Student: A tryptophan on one of the target's helices stands out at this site, surrounded by a nanobody's framework. The target is a MAPEG family protein from Myriangiales: MAPNLAILSIPAYWLLSLAPHSYALTIASGGSISKFDNRNPRSSTYIDALRKRLSPSDFARYERAEAAHRNGFENLPLYAAAVFAGLLADGVGKGGLVTGNATGESLRKFIYSFFAVRATYNLVYIATADNKKTWIRSALYFLGVGLCIGEFVRAAKVLGD

The starting nanobody is: DVQLVESGGGLVQPGGSLRLSCAASGFTDDIIFVGWFRQAPGKEREFIGAIVWFNGVPFYAVSEKGRFTISRDNSKNTLYLQMNSLRPEDTAVYYCAALELIPSLGLPGFYWGQGTLVTVSS

The two are predicted to dock like this:
């Protein structure tokens, strides 16, 4: 039996959201990993030390990578719940539960689109220093949230009947 | 070939209403969203809201507090933006946009209409 890919997409999104953090740590440790203090990496003392050690451009990139990471983790509960809601909706008429790989086309399209949007969001957020292009990051953020809301609305309609 | 054509812009009094239309053609199965942006003179382009195309569910930027409604007509392949209680600060060029997944890369790409001007002035 092949595993349900919709379920596996949840830990896969967790990994996607972790990737910007791994990149940020690479920037932070680029000069000397032995000087890396991991006790409170969000403290003002830690951040001030990084600012002094890194070039301004490297520090700014570090900050953007950490912001992309936090944003991804903030959306993880919403995404996970949307996947389960879609699975429940796809189970209507099959005893009310989804079994095997009975994932409908709408849910598959949601998952693929969400990953494309969030992967692009991570790349654009890290790469973009230009304030004139912040609308791209904002649009991609709202599009990701909109995809999740769309699955909740679809599930609510299906399950409400 | 994706084509988006906006219409319905014009001059309107403060407190008035306008309905913008976006006639779409050439859509593929890879279209994810169709939505509205605006750009006021000297300002950055701003997202208003969109419809998830494959399920028809609208969603909005948080800053739009219920004055704007997005809908579509599947039979005409047309997206609408209903704007109510218009204010002078809503004066902008309004753009229809579609977002498509690029199949070879799995990344989104935008298509833009040419825009329609909305002027809110007494």
């Amino acid at each position: 039996m092949a595993p349900n890919l919709a379920i596996l997409s949840i830990p896969a999104y967790w990994l996607l959201s972790l990737a910007p953090h791994s990149y940020a740590l690479t920037i932070a440790s680029g000069g000397s990993i032995s000087k890396f203090d991991n006790r409170n990496p969000r403290s003002s003392t830690y951040i001030d030390a990084l600012r002094k050690r890194l070039s301004p451009s490297d520090f700014a990139r570090y900050e953007r990578a950490e912001a992309a990471h936090r944003n991804g983790f903030e959306n993880l509960p919403l995404y996970a719940a949307a996947v389960f809601a879609g699975l429940l909706a796809d189970g209507v008429g099959k005893g009310g539960l989804v079994t095997g790989n009975a994932t409908g086309e709408s849910l598959r399209k949601f998952i693929y689109s969400f990953f494309a949007v969030r992967a692009t969001y991570n790349l654009v957020y890290i790469a973009t220093a230009d304030n004139k292009k912040t609308w791209i990051r904002s649009a991609l953020y709202f599009l990701g949230v909109g995809l999740c809301i769309g699955e909740f609305v679809r599930a609510a309609k299906v399950l409400g009947d | 070939d994706v084509q988006l054509v906006e219409s319905g812009g014009g001059l309107v009094q403060p407190g008035g209403s306008l309905r913008l239309s976006c006639a779409a053609s050439g859509f593929t199965d890879d279209i994810i969203f169709v939505g509205w942006f605006r750009q006021a003179p000297g300002k950055e382009r701003e997202f208003i809201g969109a419809i998830v195309w494959f399920n028809g569910v609208p969603f909005y930027a948080v800053s739009e507090k219920g004055r704007f409604t997005i809908s579509r007509d599947n039979s005409k392949n047309t997206l609408y933006l209903q704007m109510n209680s218009l204010r002078p600060e809503d004066t902008a060029v309004y753009y229809c946009a579609a977002l498509e997944l690029i199949p070879s890369l799995g990344l989104p790409g935008f298509y833009w209409g040419q825009g329609t001007l909305v002027t809110v002035s007494s």

How do they meet?

Tutor: Every structure and binding effect here is computed, and none is measured. Numbering runs sequentially along each chain, without an antibody scheme. That tryptophan, target W135, lies against the binder's F37, E44, R45 and W112. The binder's CDR loops cover a largely hydrophobic helical surface alongside it.

Student: Is F54W, in the binder's CDR2, favourable or unfavourable for binding?

Tutor: Favourable, by prediction, and it becomes the running best. F54 rests against target K109, F110 and L147, and tryptophan keeps these while reaching S113. Its broader ring probably covers this patch better, even though binder D29 loses a backbone hydrogen bond to target K109.

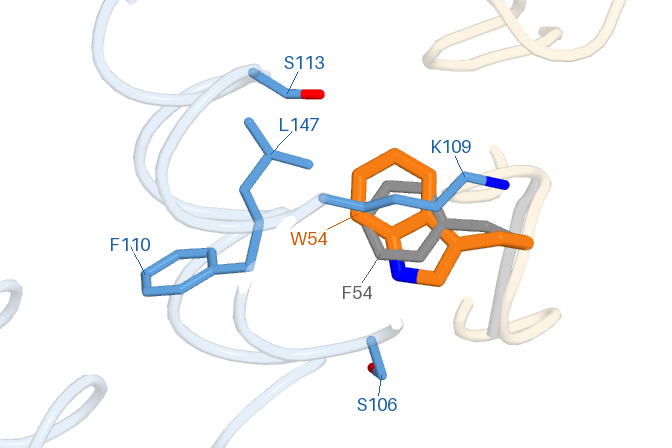
F54W is shown with the old side chain gray, the new one orange, and target S106, K109, F110, S113 and L147 blue. Here and below, any dashes link polar atoms that lie close in one sampled model; a bond that most other predictions lack is treated as absent in the text.

Student: Does the W54Y variant bind more tightly than the running best?

Tutor: No, less tightly in the model, so W54 stays. Tyrosine retains target K109, F110 and L147 but gives up S113, and binder V62 leaves target F142. A single ring seems to fill this space less well.

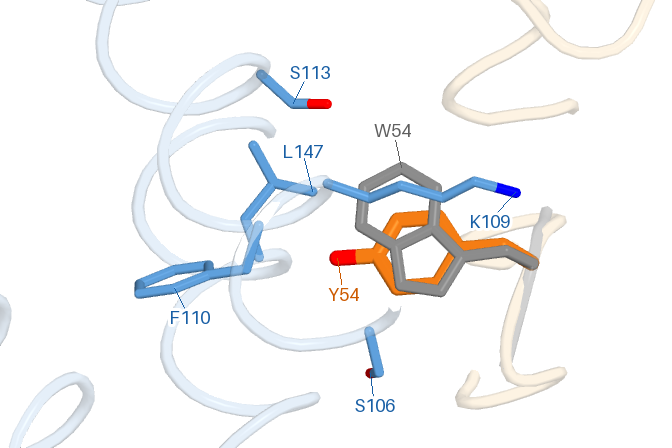
W54Y is shown beside target K109, F110, S113 and L147.

Student: Can I order I32L/S104A without worrying about losing binding?

Tutor: No, binding is predicted to drop. In CDR1, leucine meets target S113 as isoleucine does, but binder W54 loses its own contact there. Position 104, in CDR3, has no lasting contact either way. The altered branching at 32 may disturb nearby packing, though this trial cannot separate the substitutions.

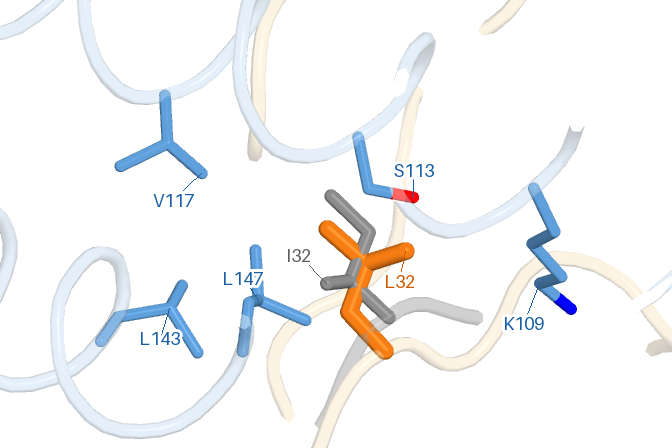
I32L is shown among target K109, S113, V117, L143 and L147.

Student: Might L99Q/L101W be expected to bind more poorly?

Tutor: Yes, much poorer binding is expected. In the running best these CDR3 leucines only graze the target, L99 at V117 and L143, and L101 at A116. The variant cannot be placed reliably on the target, so blaming the added polarity or bulk would be a guess.

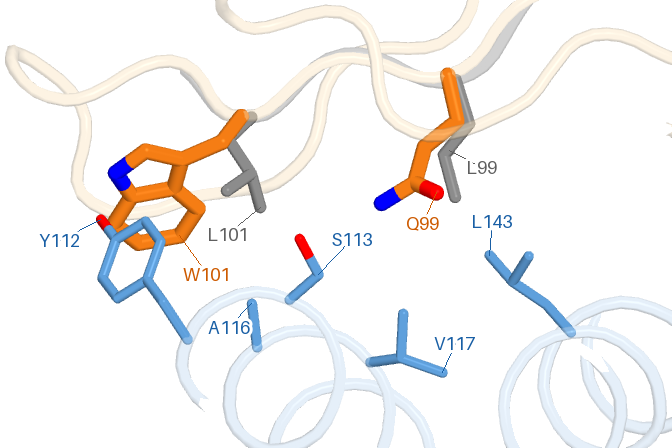
L99Q/L101W is laid onto the earlier design's pose, near target Y112, A116, V117 and L143.

Student: Which better describes I32L/W54Y: a stronger binder than the running best, or a weaker one?

Tutor: A weaker one, as modelled. L32 adds target L143 to its S113 contact, and binder D29 regains its hydrogen bond, but Y54 loses target F110 and S113. That fits the result for tyrosine alone, with leucine offering no rescue.

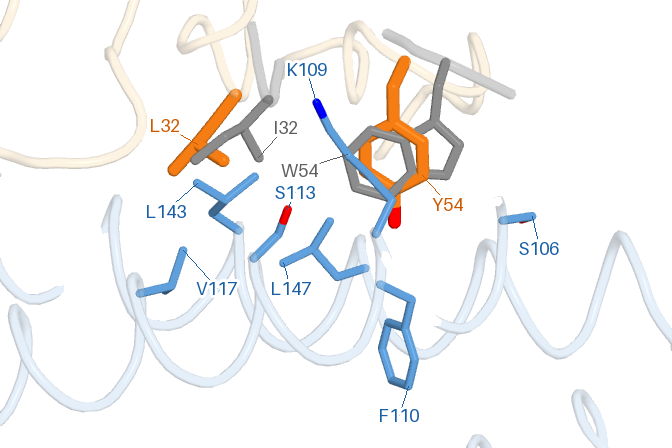
I32L/W54Y is shown with target K109, F110, S113, L143 and L147.

Student: Would you call I32V/L107N favourable or unfavourable?

Tutor: The prediction is unfavourable. The shorter valine only brushes target S113, and asparagine loses L107's faint touch on target T120. Binder P108 also leaves target A116. Contacts appear elsewhere, including binder F110 against target W135, but apparently do not make up for the reduced hydrophobic packing.

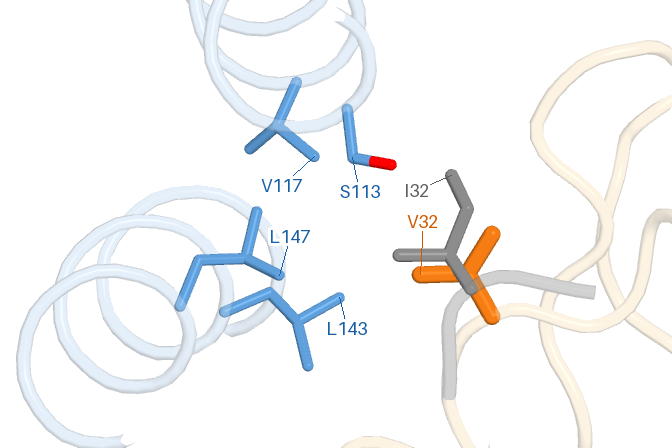
I32V is shown near target S113, V117, L143 and L147.

Student: Does G106L, in CDR3, make the nanobody bind more tightly?

Tutor: No, it is predicted to bind just as tightly, and it is not kept. Glycine and leucine both merely skim target A116, so the extra side chain seems to find little to hold. Binder E44 gains a hydrogen bond to the backbone of target W135, without evident benefit.

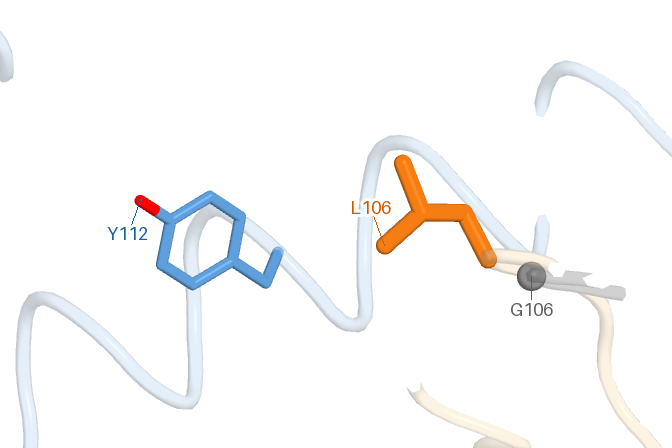
G106L is shown beside target Y112.

Student: Could I order V57W with no fear of losing binding?

Tutor: No, computed binding falls. Either side chain at this CDR2 position lies against target G150 and V153, so the large ring gains no new partner, while binder V62 loses target F142. The bulk may shift the binder, but the contacts do not settle the cause.

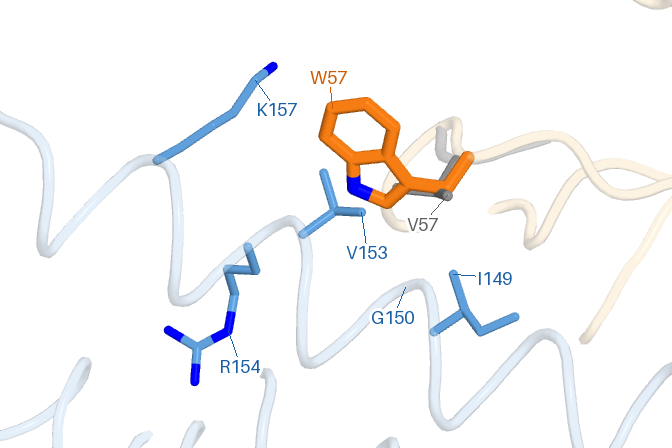
V57W is shown with target I149, G150, V153, R154 and K157.

Student: Should I expect I32L/L101D to bind more poorly?

Tutor: Yes, far more poorly, according to the prediction. Beforehand, I32 sits on target S113 and L101 lightly touches target A116; afterwards, no dependable arrangement emerges. A charge beside hydrophobic helices could be costly. Tryptophan at 101 also accompanies a large drop, hinting that leucine's fit matters, but neither substitution appears alone.

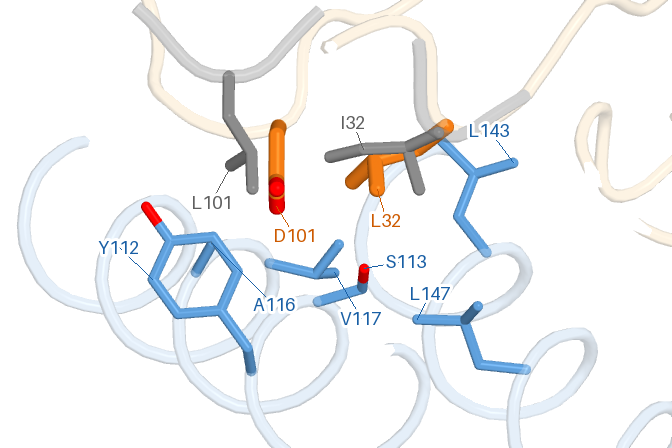
I32L/L101D is shown near target Y112, S113, A116 and L143.

Student: Is V52F/W54N a stronger binder or a weaker one?

Tutor: A much weaker one is predicted. V52 normally leans on target L147, which W54 also covers, but the variant's position is too uncertain to read contacts from. Asparagine removes the broad ring, and phenylalanine may crowd the same patch.

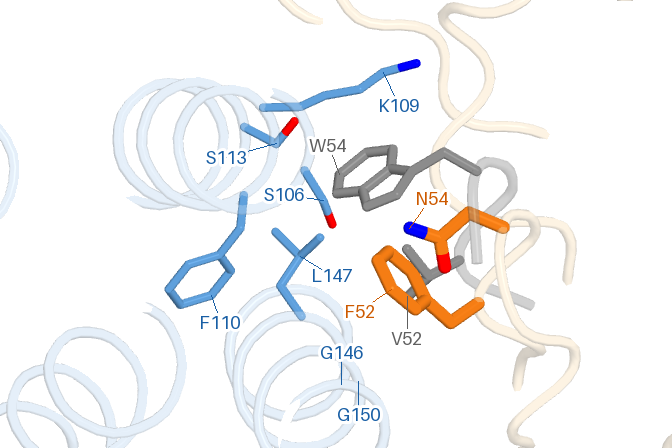
V52F/W54N is shown among target K109, F110, S113, G146 and L147.

Student: Is W54M/N55H favourable or unfavourable for binding?

Tutor: Unfavourable in the model. H55 settles against target G150 and R154, where asparagine hardly reaches G150. Methionine, however, keeps only target K109 from the tryptophan's partners. The loss at 54 plausibly outweighs any gain next door.

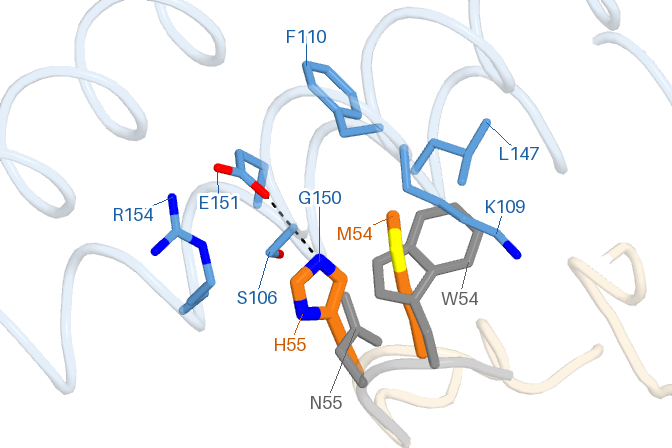
W54M/N55H is shown with target K109, F110, L147, G150 and R154.

Student: Does the F59G variant hold the target more tightly?

Tutor: No, far less tightly by prediction. F59, in CDR2, spans target F142, L143 and G146, and with glycine there is no trustworthy model of the complex. Target G146 has no side chain, so it probably leaves a hollow that the binder's ring fills. Glycine may also loosen the binder's backbone.

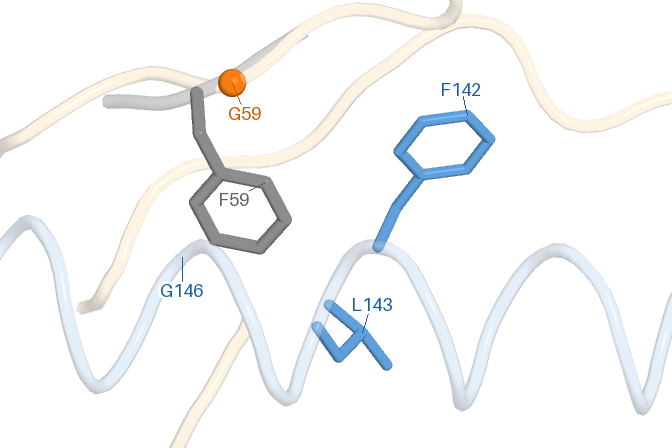
F59G is shown against target F142, L143 and G146.

Student: Can I order V52I/P108I without worrying about losing binding?

Tutor: Yes, predicted binding improves greatly, and both substitutions join F54W in the running best. I52 keeps valine's contact with target L147. In CDR3, I108 retains target A116 and T120, adds V117, and makes a backbone hydrogen bond to T120. Binder L107 now rests on target A119 and T120, although binder V57 and F59 lose target V153 and F142, respectively. Replacing rigid proline may let the loop settle along the helix, but either substitution could contribute.

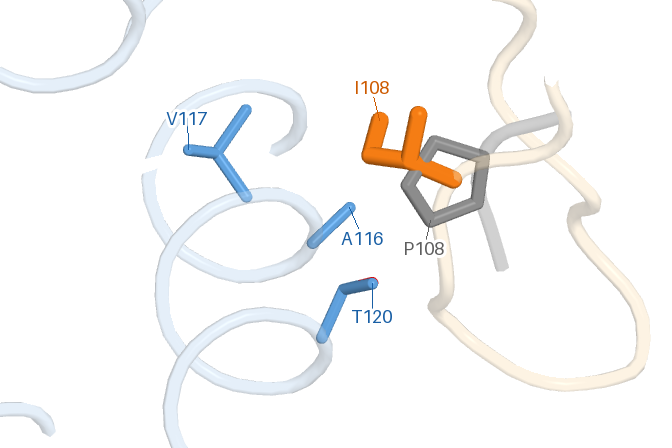
P108I is shown beside target A116, V117 and T120.

Student: Might L99N/L107V bind more poorly than this new running best?

Tutor: No, similar binding is expected, and the pair is not carried forward. N99 draws back from target L143, and V107 keeps target T120 but loses A119 and L123. New contacts, from binder V57 to target V153 and binder I108 to target L140, may compensate. Position 99 can evidently tolerate a polar residue here.

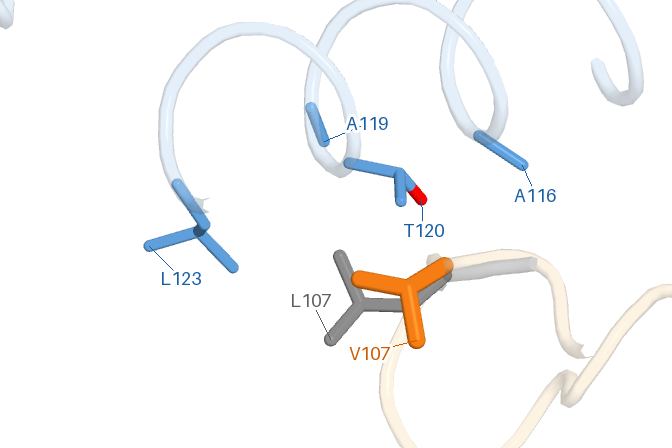
L107V is shown with target A116, A119, T120 and L123.

Student: Which describes G106P/I108V better, stronger or weaker?

Tutor: Neither; modelled binding is equivalent, so the running best stands. Proline, like glycine, only grazes target F115, A116 and A119. V108 preserves isoleucine's partners and the hydrogen bond to target T120, while contacts elsewhere come and go. Either branched side chain seems to suit 108.

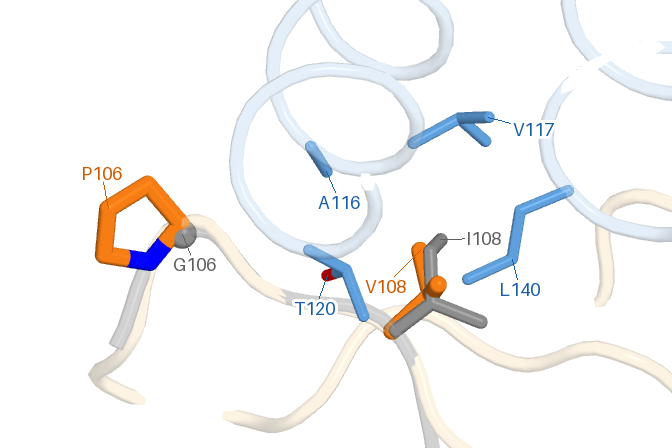
G106P/I108V is shown near target A116, V117, T120 and L140.

Student: Is N55L/L99I favourable or unfavourable?

Tutor: It is predicted to be favourable, and both substitutions are kept. L55 lies against target G150 and R154, possibly using the arginine's nonpolar stem, while I99 maintains the contact with target L143. Binder W54 trades target S113 for packing and a hydrogen bond at target S106, and binder V57 regains target V153. The gains cluster in CDR2, though L55 is never tried alone.

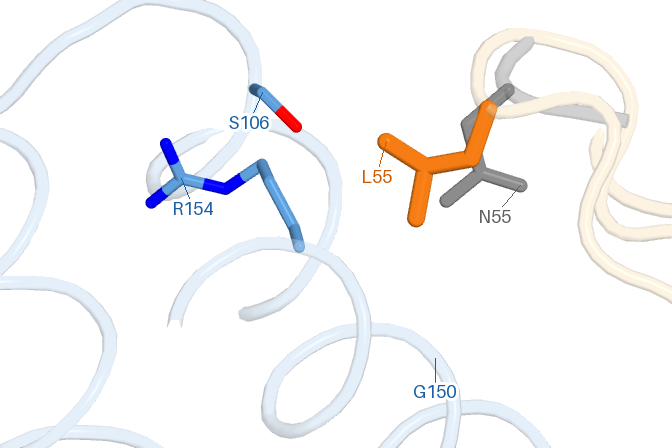
N55L is shown beside target S106, G150 and R154.

Student: Which design comes out best overall?

Tutor: V52I/F54W/N55L/L99I/P108I, which is predicted to bind far better than the start, with a confidently modelled interface. Its sequence is: DVQLVESGGGLVQPGGSLRLSCAASGFTDDIIFVGWFRQAPGKEREFIGAIIWWLGVPFYAVSEKGRFTISRDNSKNTLYLQMNSLRPEDTAVYYCAAIELIPSLGLIGFYWGQGTLVTVSS

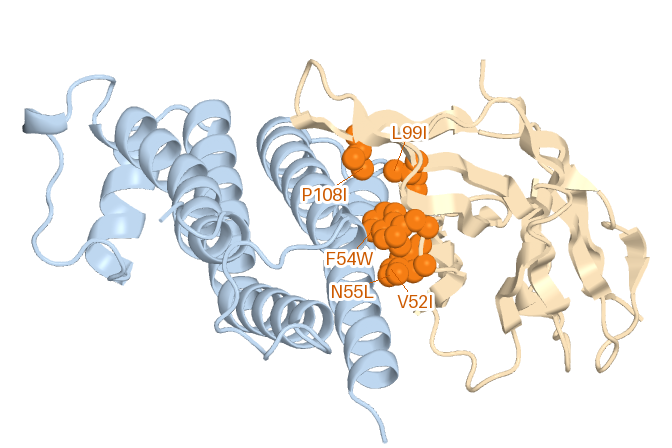
The whole final complex is shown with the target pale blue, the binder pale orange, and side chains that differ from the start as orange spheres.

Student: So what does this target want from a binder?

Tutor: The predictions favour well-fitted hydrophobic side chains along its helices. The clearest evidence, from single substitutions, supports tryptophan at binder 54 against target K109 and F110, the F59 ring over target L143 and G146, and valine rather than tryptophan at binder 57.

Paired substitutions suggest keeping the binder's I32 and L101, with isoleucine at 52, leucine at 55, and isoleucine or valine at 108, facing target A116, V117 and T120. Binder positions 99 and 106 look more forgiving. The framework's F37, E44, R45 and W112 still surround target W135, though no trial varies them.

The predictions weigh against shrinking the binder's aromatics at 54 or 59, adding bulk at 57 and, less certainly, placing aspartate or tryptophan at 101.